Design review: a nanobody against ribonuclease VapC

The target is ribonuclease VapC from a Flavobacteriales bacterium, possibly a single domain of it: MSGESLVLDTNVALFLLRGDRSAADAIAGQRVVISFITYMELLSKPGMSRAETKAVTAFVNEWPMIELDARIMEEAIRLRKTYRLKIPDAIVAATALTQQIPLLTADGDFERIKDEVAVLMYEV

The starting nanobody, numbered sequentially like the target: QVQLQESGGGLVQPGGSLRLSCAASGDISSYLLMGWYRQSPGKQRELVATISLLDITNHVYSVKGRFTISRENAKNAWYLQMNSLKPEDTGVYYCHAQRGSRGPSWGQGTQVTVSS

Modelled complex:
Amino acid sequence: MSGESLVLDTNVALFLLRGDRSAADAIAGQRVVISFITYMELLSKPGMSRAETKAVTAFVNEWPMIELDARIMEEAIRLRKTYRLKIPDAIVAATALTQQIPLLTADGDFERIKDEVAVLMYEV
Amino acid sequence: QVQLQESGGGLVQPGGSLRLSCAASGDISSYLLMGWYRQSPGKQRELVATISLLDITNHVYSVKGRFTISRENAKNAWYLQMNSLKPEDTGVYYCHAQRGSRGPSWGQGTQVTVSS
């Protein structure tokens, strides 16, 4: 297997949990990873039942998240300043940038960073 | 590394039924997605159905109402119940698992042939 991986943003991860066919197809041949922000957002999503929380917890424990470190923080600060990203988006983008792997997203706000990060857009 | 083994394919007449099974060599309870793809002669592999970690299912329009995906975590398996089979359903059916950072896994395929 190549080292080909995709960083998912939180919305794509949520689409996958809901069985979205387009998202499932987009990652069918790929290894997928998440940033620590996505990890936190999935586990803190309000309105989940106890059963859903247990399932999501088991799932995120199986996914190696990319932890926040000094390099990611520095890049997130720079990307936020440069492209006026919200902090969670800047951390996701910085994670993809420092890991040198593409970001899979449906969020058009990430179009702004295409000069530095390989951004793969998928249609819902 | 996980191995996936399909079973249940075969030759069936139009209107008949088959039940495909995918047995995983490991615990599936933390799999993000489990699914079935098919490949008809001369065509690209296409998604047929998925079931998520949250037991939410989706089926491609052409099989909706005829096929049903399900899973049994206790048996480390998922299934595709195929009813009202048509000749256009003929193809090789592959089970698929998305395991996040451990990567995807594919079975080797099972032939389904629908013909008189």

All structures and effects described here come from computational prediction of the binding interface, not from measurement.

1. The first variant swaps Leu54 to Asp in the binder's CDR2, where the leucine rests against target Leu17 and Glu52. Relative to the starting design, our baseline, this is likely very detrimental to binding. The variant has no reliable docked position, plausibly because Asp removes a hydrophobic contact and brings a negative charge near the target's glutamate.

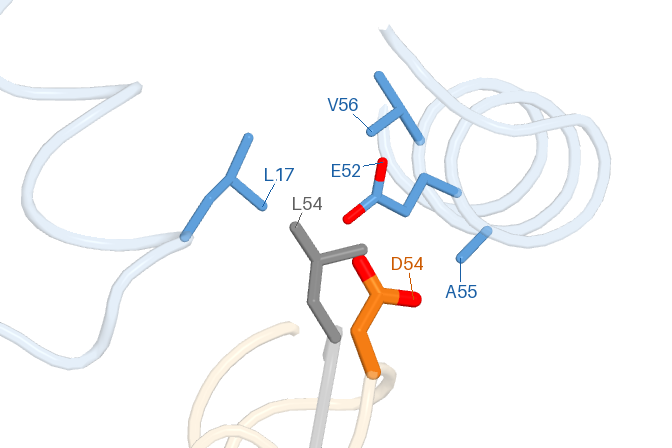
Leu54 to Asp, overlaid on the baseline pose near target Leu17 and Glu52, with the old side chain gray, the new one orange and target residues blue. The close-ups each come from a single predicted structure, whose polar contacts are dashed; the description keeps to bonds found in a majority of the models.

2. Pro104 to Phe changes a CDR3 residue lying along target Ala28, Gly29 and Gln30. With this swap, the binder is predicted to grip about as tightly as the baseline. Phe keeps Gly29 and Gln30 but gives up Ala28, suggesting that this loop has little extra to offer a large ring. Pro stays.

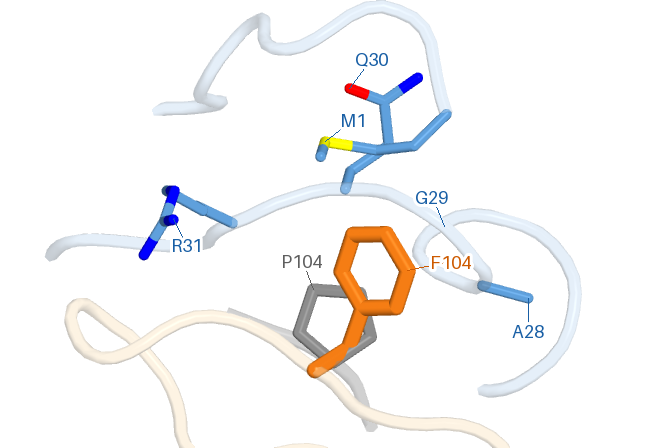
Pro104 to Phe beside target Ala28, Gly29 and Gln30.

3. Leu32 to Thr comes with Gly100 to Phe. In CDR1, Leu32 touches target Leu16, Leu17 and Phe59; in CDR3, Gly100 hydrogen-bonds backbone to backbone with target Val32. The takeaway: predicted binding deteriorates sharply. No dependable complex emerges. Thr may be too small and polar for the hydrophobic patch, or Phe may crowd the backbone pairing.

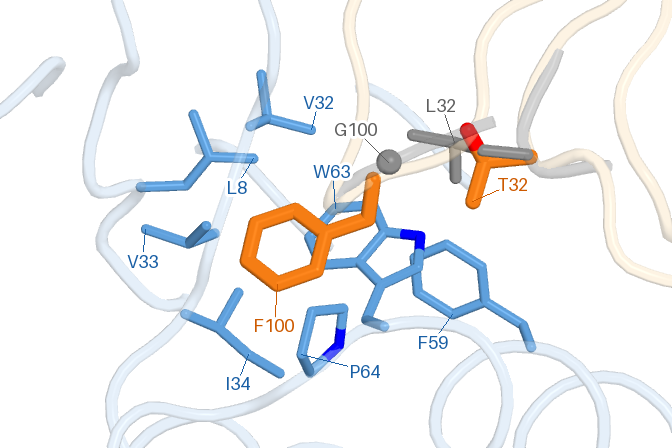
Gly100 to Phe and Leu32 to Thr, overlaid on the baseline pose near target Val32, Phe59 and Trp63.

4. Ile56 to Leu in CDR2 accompanies Gly103 to Arg in CDR3. Ile56 leans on target Arg18, and Gly103 only grazes target Arg31. The pair is likely highly beneficial for binding, and becomes the baseline. Leu56 keeps Arg18, Arg103 lies against target Gly29, and the pose shifts: binder Ser52 now also touches Arg18, while binder Gln98 contacts target Ala24 and hydrogen-bonds to its backbone. The gain may come from this reseating, and neither swap can take sole credit.

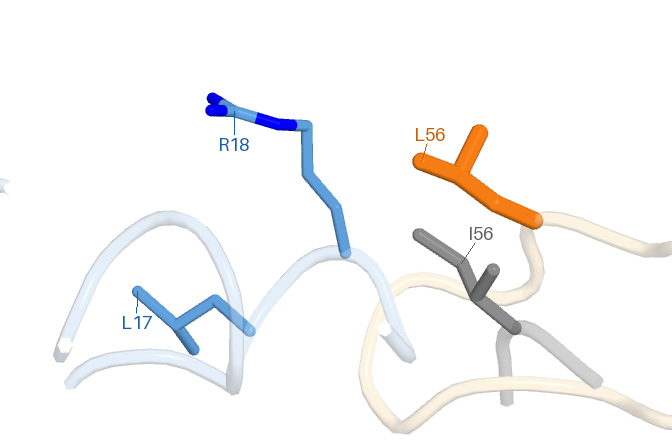
Ile56 to Leu beside target Leu17 and Arg18.

5. Leu53 to Tyr is paired with Ser101 to Arg. CDR2's Leu53 sits against Ala55 and Phe59 on a target helix. CDR3's Ser101 nestles among target Ile27, Val32 and Trp63, hydrogen-bonding to the backbone of Gly29 and Gln30. The variant is expected to hold far more loosely than the baseline. Its placement is uncertain, perhaps because both swaps add bulk where the fit is already close.

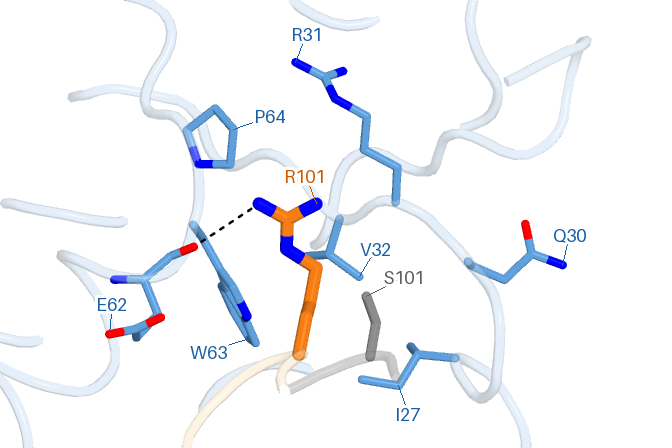
Ser101 to Arg among target Ile27, Gln30, Val32 and Trp63.

6. Ser52 to Asp alters a CDR2 residue that hydrogen-bonds to the backbone of target Leu17 and touches Arg18. Predicted binding falls steeply, and no convincing pose remains. The nearby arginine might seem to invite an acid, but a serine hydroxyl can donate a hydrogen bond to a backbone carbonyl, which a charged Asp cannot.

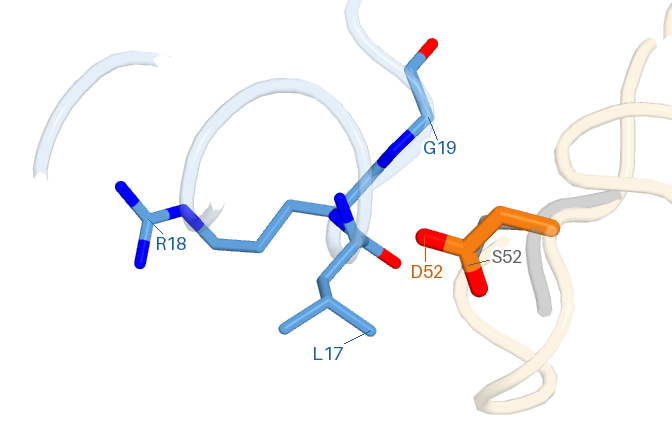
Ser52 to Asp, overlaid on the baseline pose near target Leu17, Arg18 and Gly19.

7. Arg99 to Tyr and Gly100 to Ile change neighbors in CDR3. Arg99 forms a salt bridge with target Glu62, while Gly100 skims target Ile27, Glu62 and Trp63. Together the swaps are likely very harmful to binding. Ile100 reaches target Phe59 and Trp63, but Tyr99 finds no lasting partner. Binder Ser101 trades its Ile27 contact and Gly29 bond for a bond to target Val32's backbone, and binder Ser52 loses its bond to Leu17. The added hydrophobic contact apparently cannot repay these losses.

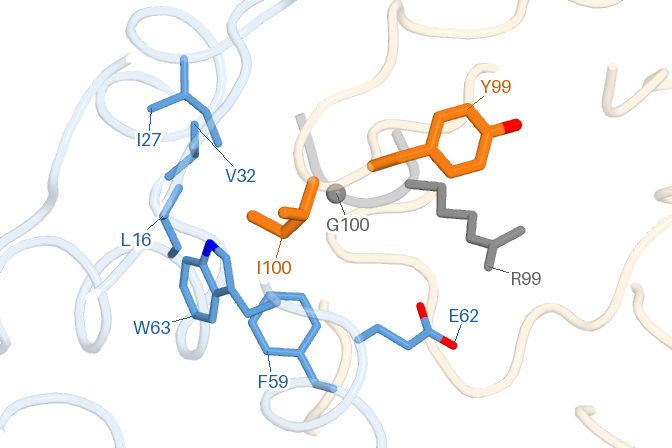
Gly100 to Ile and Arg99 to Tyr near target Phe59, Glu62 and Trp63.

8. Leu33 to Ile comes with Arg103 to Ser. CDR1's Leu33 contacts target Gly19 and Arg21, and Arg103 contacts target Gly29. The modelled grip becomes much looser than the baseline's. Ile33 keeps Gly19 but exchanges Arg21 for Ala24, and Ser103 hardly reaches Gly29. Either loss could matter, though such modest changes do not fully explain the drop.

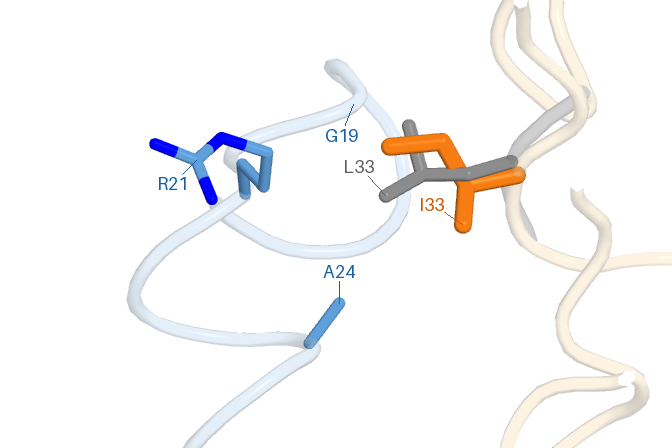
Leu33 to Ile beside target Gly19, Arg21 and Ala24.

9. Leu53 to Ser is combined with Pro104 to Lys. Leu53 covers target Ala55 and Phe59, whereas Pro104 now only brushes target Ala28. The upshot is much weaker predicted binding, with no trustworthy docking. Since position 104 accepted Phe earlier, the likelier cause is Ser leaving the hydrophobic patch uncovered, though Lys may contribute.

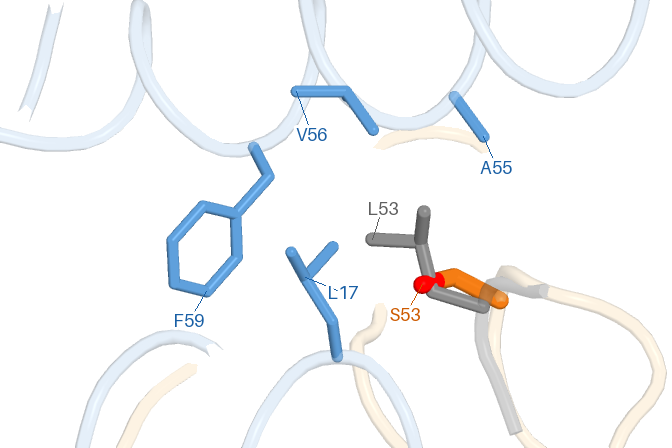
Leu53 to Ser, overlaid on the baseline pose near target Leu17, Ala55 and Phe59.

10. Leu33 to Phe and Arg103 to Asn replace the residues touching target Gly19 and Arg21, and target Gly29, respectively. This combination is likely a major setback for binding. The binder finds no clear seat. A rigid ring may not fit at 33, or Asn may be too short to stand in for Arg.

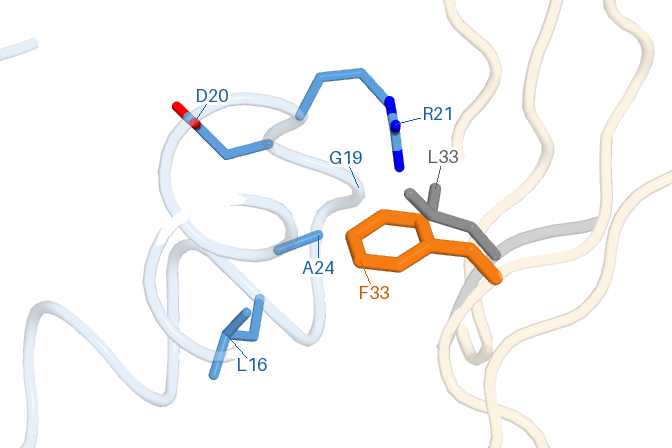
Leu33 to Phe near target Leu16, Gly19, Arg21 and Ala24.

11. Ser29 to Tyr joins Leu33 to His in CDR1. Ser29 grazes target Ala58, and Leu33 meets target Gly19 and Arg21. The binder is predicted to grip more loosely than the baseline. Tyr29 settles on Ala58, but His33 keeps only Arg21. Elsewhere, binder Leu47, Ser52 and Leu53 lose their respective links to target Arg21, Leu17 and Ala55, suggesting that the changes unsettle CDR2 and the adjoining framework.

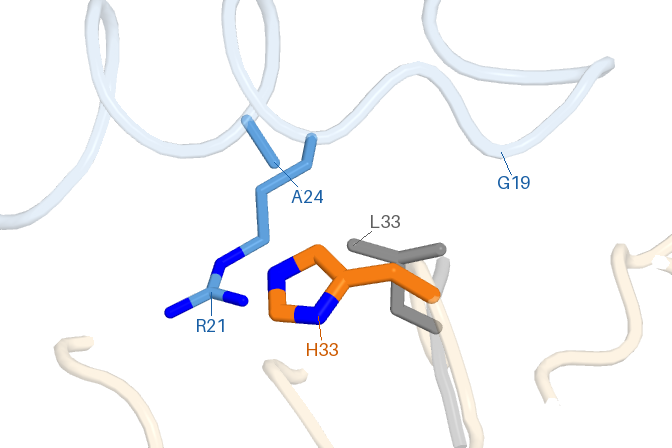
Leu33 to His beside target Gly19, Arg21 and Ala24.

12. Leu53 to Arg comes with Ser101 to Ala. Leu53 contacts target Ala55 and Phe59, and Ser101 bonds to the backbone of target Gly29 and Gln30. In the prediction, binding deteriorates badly and the pose is unresolved. Arg would put a charge on a hydrophobic surface, and Ala lacks serine's hydroxyl; either could be responsible.

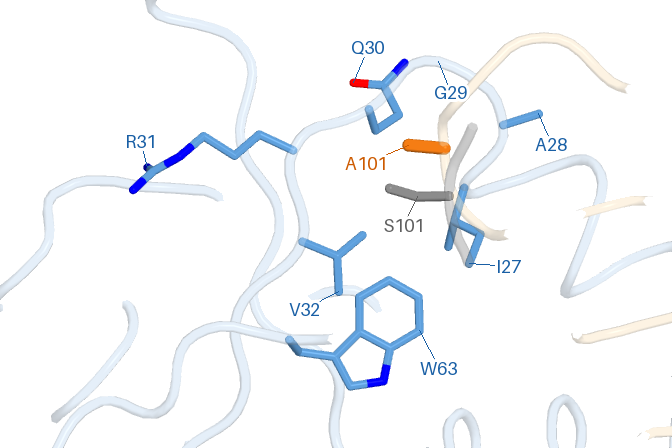
Ser101 to Ala, overlaid on the baseline pose near target Ile27, Gly29, Gln30 and Val32.

13. Leu32 to Ala is paired with Leu33 to Phe. Leu32 lies against target Leu16 and Phe59, and Leu33 against target Gly19 and Arg21. The swaps are likely strongly detrimental to binding. No credible arrangement results, as in the earlier variants with a smaller residue at 32 or Phe at 33, so both remain suspect.

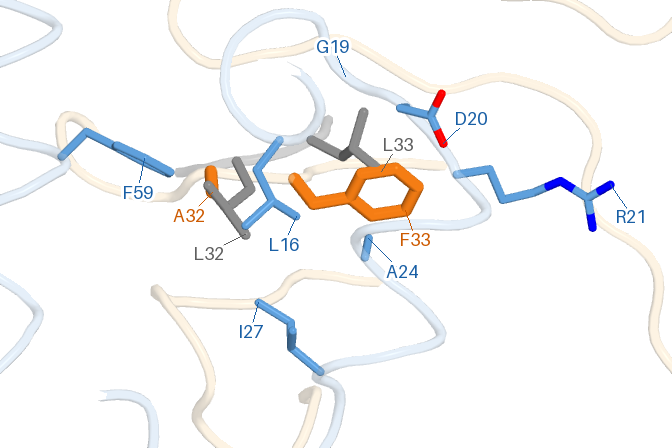
Leu33 to Phe and Leu32 to Ala near target Leu16, Gly19, Arg21 and Phe59.

14. Leu53 to Phe, on its own, changes the side chain facing target Ala55 and Phe59. The expected grip is far weaker than the baseline's, and the docking is unreliable. Hydrophobicity alone is evidently not enough here: the site probably lacks room for an aromatic ring, which also fits the Tyr variant.

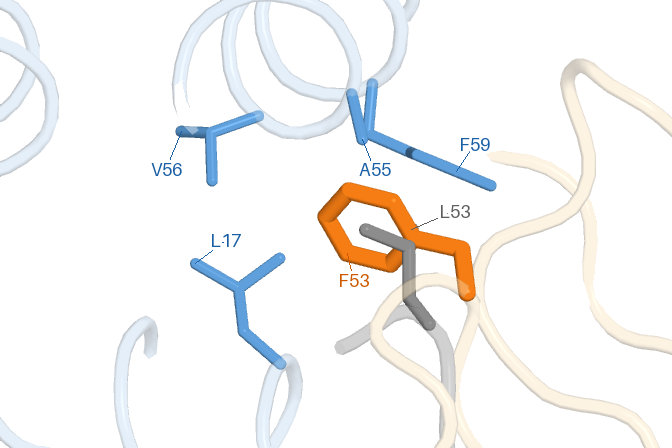
Leu53 to Phe among target Leu17, Ala55, Val56 and Phe59.

15. Thr50 to Glu in CDR2 accompanies Gly100 to His. Thr50 has only marginal contact with target Arg21, as Gly100 does with target Ile27, Glu62 and Trp63. The takeaway: predicted binding declines. Yet Glu50 forms a salt bridge with Arg21, and His100 hydrogen-bonds to Glu62 and touches Trp63. These contacts do not explain the result, although the cost of stripping water from polar groups or restricting a glycine could.

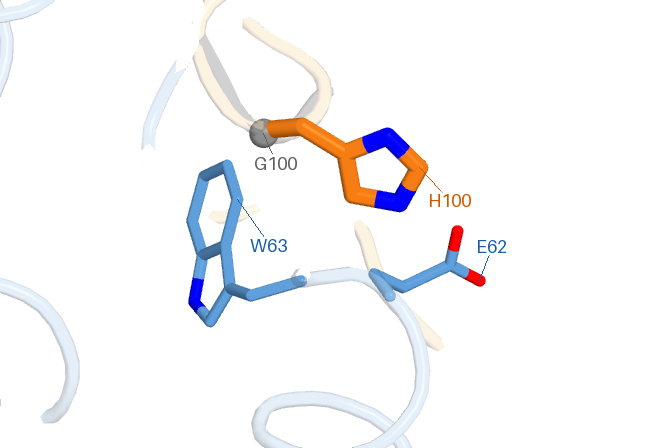
Gly100 to His beside target Glu62 and Trp63.

16. Leu32 to Ile comes with Arg102 to Gln. Leu32 touches target Leu16 and Phe59, while CDR3's Arg102 skims target Ala28 and Gly29. The pair is likely beneficial for binding, and becomes the baseline. Ile32 keeps Phe59 and exchanges Leu16 for Ala24, while Gln102 stays peripheral. Ile may fit better while preserving the hydrophobic bulk that Thr and Ala lacked, but removing the charge at 102 could also help.

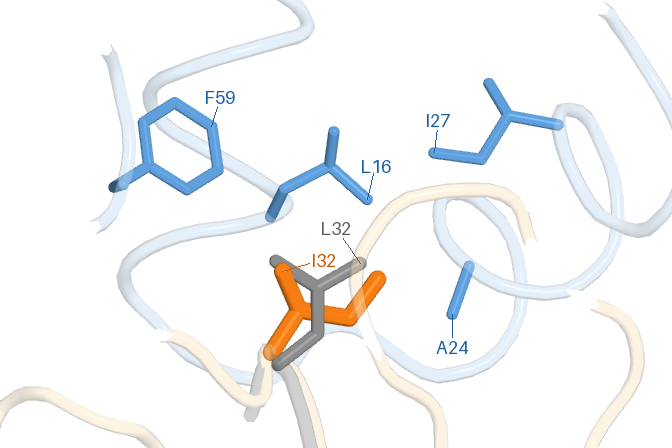
Leu32 to Ile among target Leu16, Ala24, Ile27 and Phe59.

17. Ser29 to Tyr is now combined with Thr50 to Met. The old residues make only glancing contact with target Ala58 and Arg21, respectively. The binder is expected to hold less tightly than the baseline. Tyr29 spreads over target Lys54, Ala55 and Ala58, Met50 meets Arg21, and binder Leu33 gains target Ala24. However, binder Arg99 loses its salt bridge to target Glu62, which may outweigh the additions.

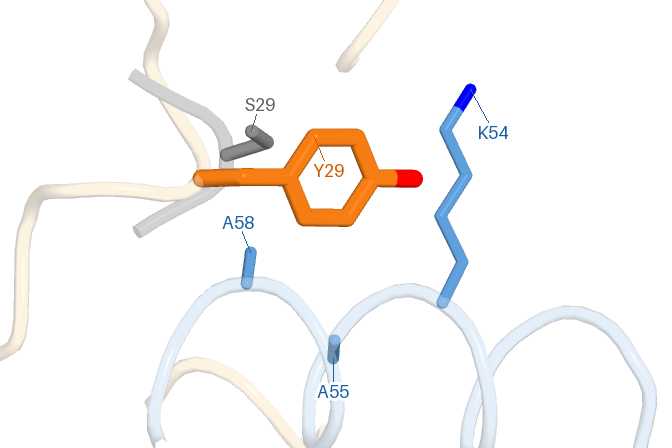
Ser29 to Tyr beside target Lys54, Ala55 and Ala58.

18. Leu53 to Ile, alone, rearranges the side chain that rests on target Ala55 and Phe59. Predicted binding improves, and this variant becomes the baseline. Ile53 keeps both contacts and adds target Leu17. Branching closer to the backbone seems to fill the site better, without the bulk of Phe or Tyr or the polarity of Ser or Arg.

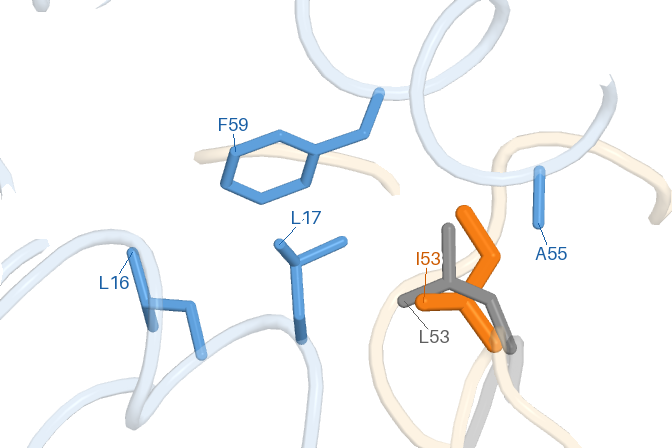
Leu53 to Ile among target Leu16, Leu17, Ala55 and Phe59.

19. Leu33 to Ile is paired with Ser101 to Gly. Leu33 touches target Gly19 and Arg21; Ser101 touches target Ile27 and Val32 and bonds to the backbone of Gly29 and Gln30. The swaps are likely detrimental to binding. The pose shifts, leaving Gly101 without those bonds and only brushing target Arg31, Val32 and Pro64. Ile33 meets target Leu16, Gly19 and Ala24, and binder Ile32 trades Ala24 for Leu16, Leu17 and Trp63. Binder Ser52 and Ile53 lose contact with target Arg18 and Leu17, respectively. Better CDR1 coverage may not offset the loosening of CDR2 and CDR3.

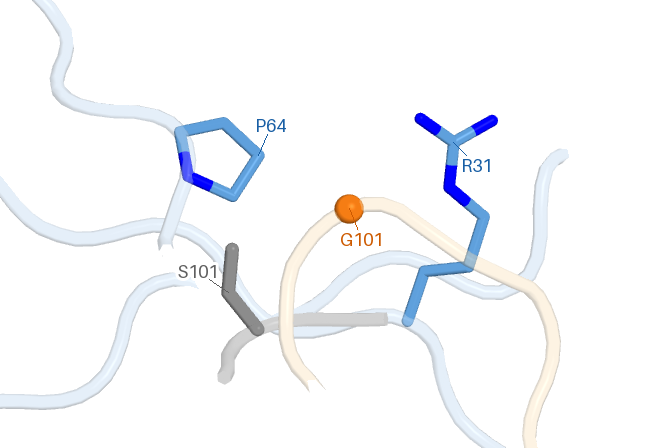
Ser101 to Gly near target Arg31 and Pro64, with the old binder overlaid on the new pose.

The best design is variant 18, carrying Leu32 to Ile, Leu53 to Ile, Ile56 to Leu, Arg102 to Gln and Gly103 to Arg. Its interface is confidently modelled, and it is predicted to bind far better than the start.

Its sequence: QVQLQESGGGLVQPGGSLRLSCAASGDISSYILMGWYRQSPGKQRELVATISILDLTNHVYSVKGRFTISRENAKNAWYLQMNSLKPEDTGVYYCHAQRGSQRPSWGQGTQVTVSS

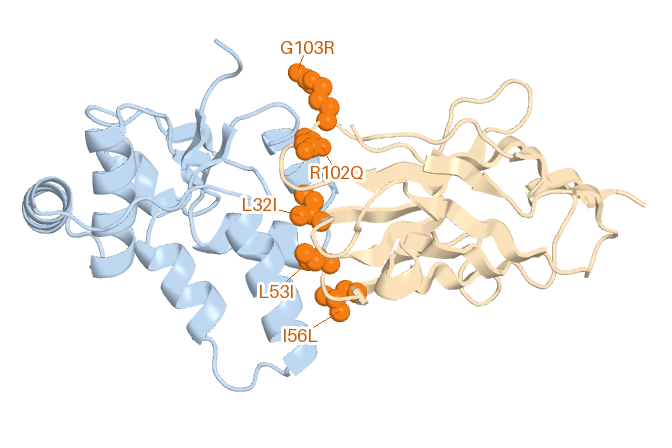
The final complex, with the target pale blue, the binder pale orange and side chains that differ from the start as orange spheres.

For this target, the predictions favor medium-sized aliphatic side chains over the patch formed by its Leu17, Ala24, Ala55 and Phe59: Ile at binder positions 32 and 53, and Leu at 54. Binder Leu33 and Leu47 cover target Arg21, and Leu56 covers Arg18. Around them, the favored polar anchors are binder Ser52, Gln98 and Ser101 bonding to target backbone, and binder Arg99 and Ser30 engaging target Glu62. Leu56 with Arg103, and Ile32 with Gln102, are supported only as pairs, while position 104 appears more tolerant.

The clearest things to avoid are Asp at binder positions 52 or 54 and an aromatic ring at 53. On evidence from paired swaps, the predictions also disfavor shrinking position 32, putting polar residues at 53, enlarging Ser29, Thr50 or Gly100, and replacing Leu33, Arg99, Ser101 or Arg103. They favor small refinements of shape that keep the existing anchors over bulkier side chains that merely add contacts.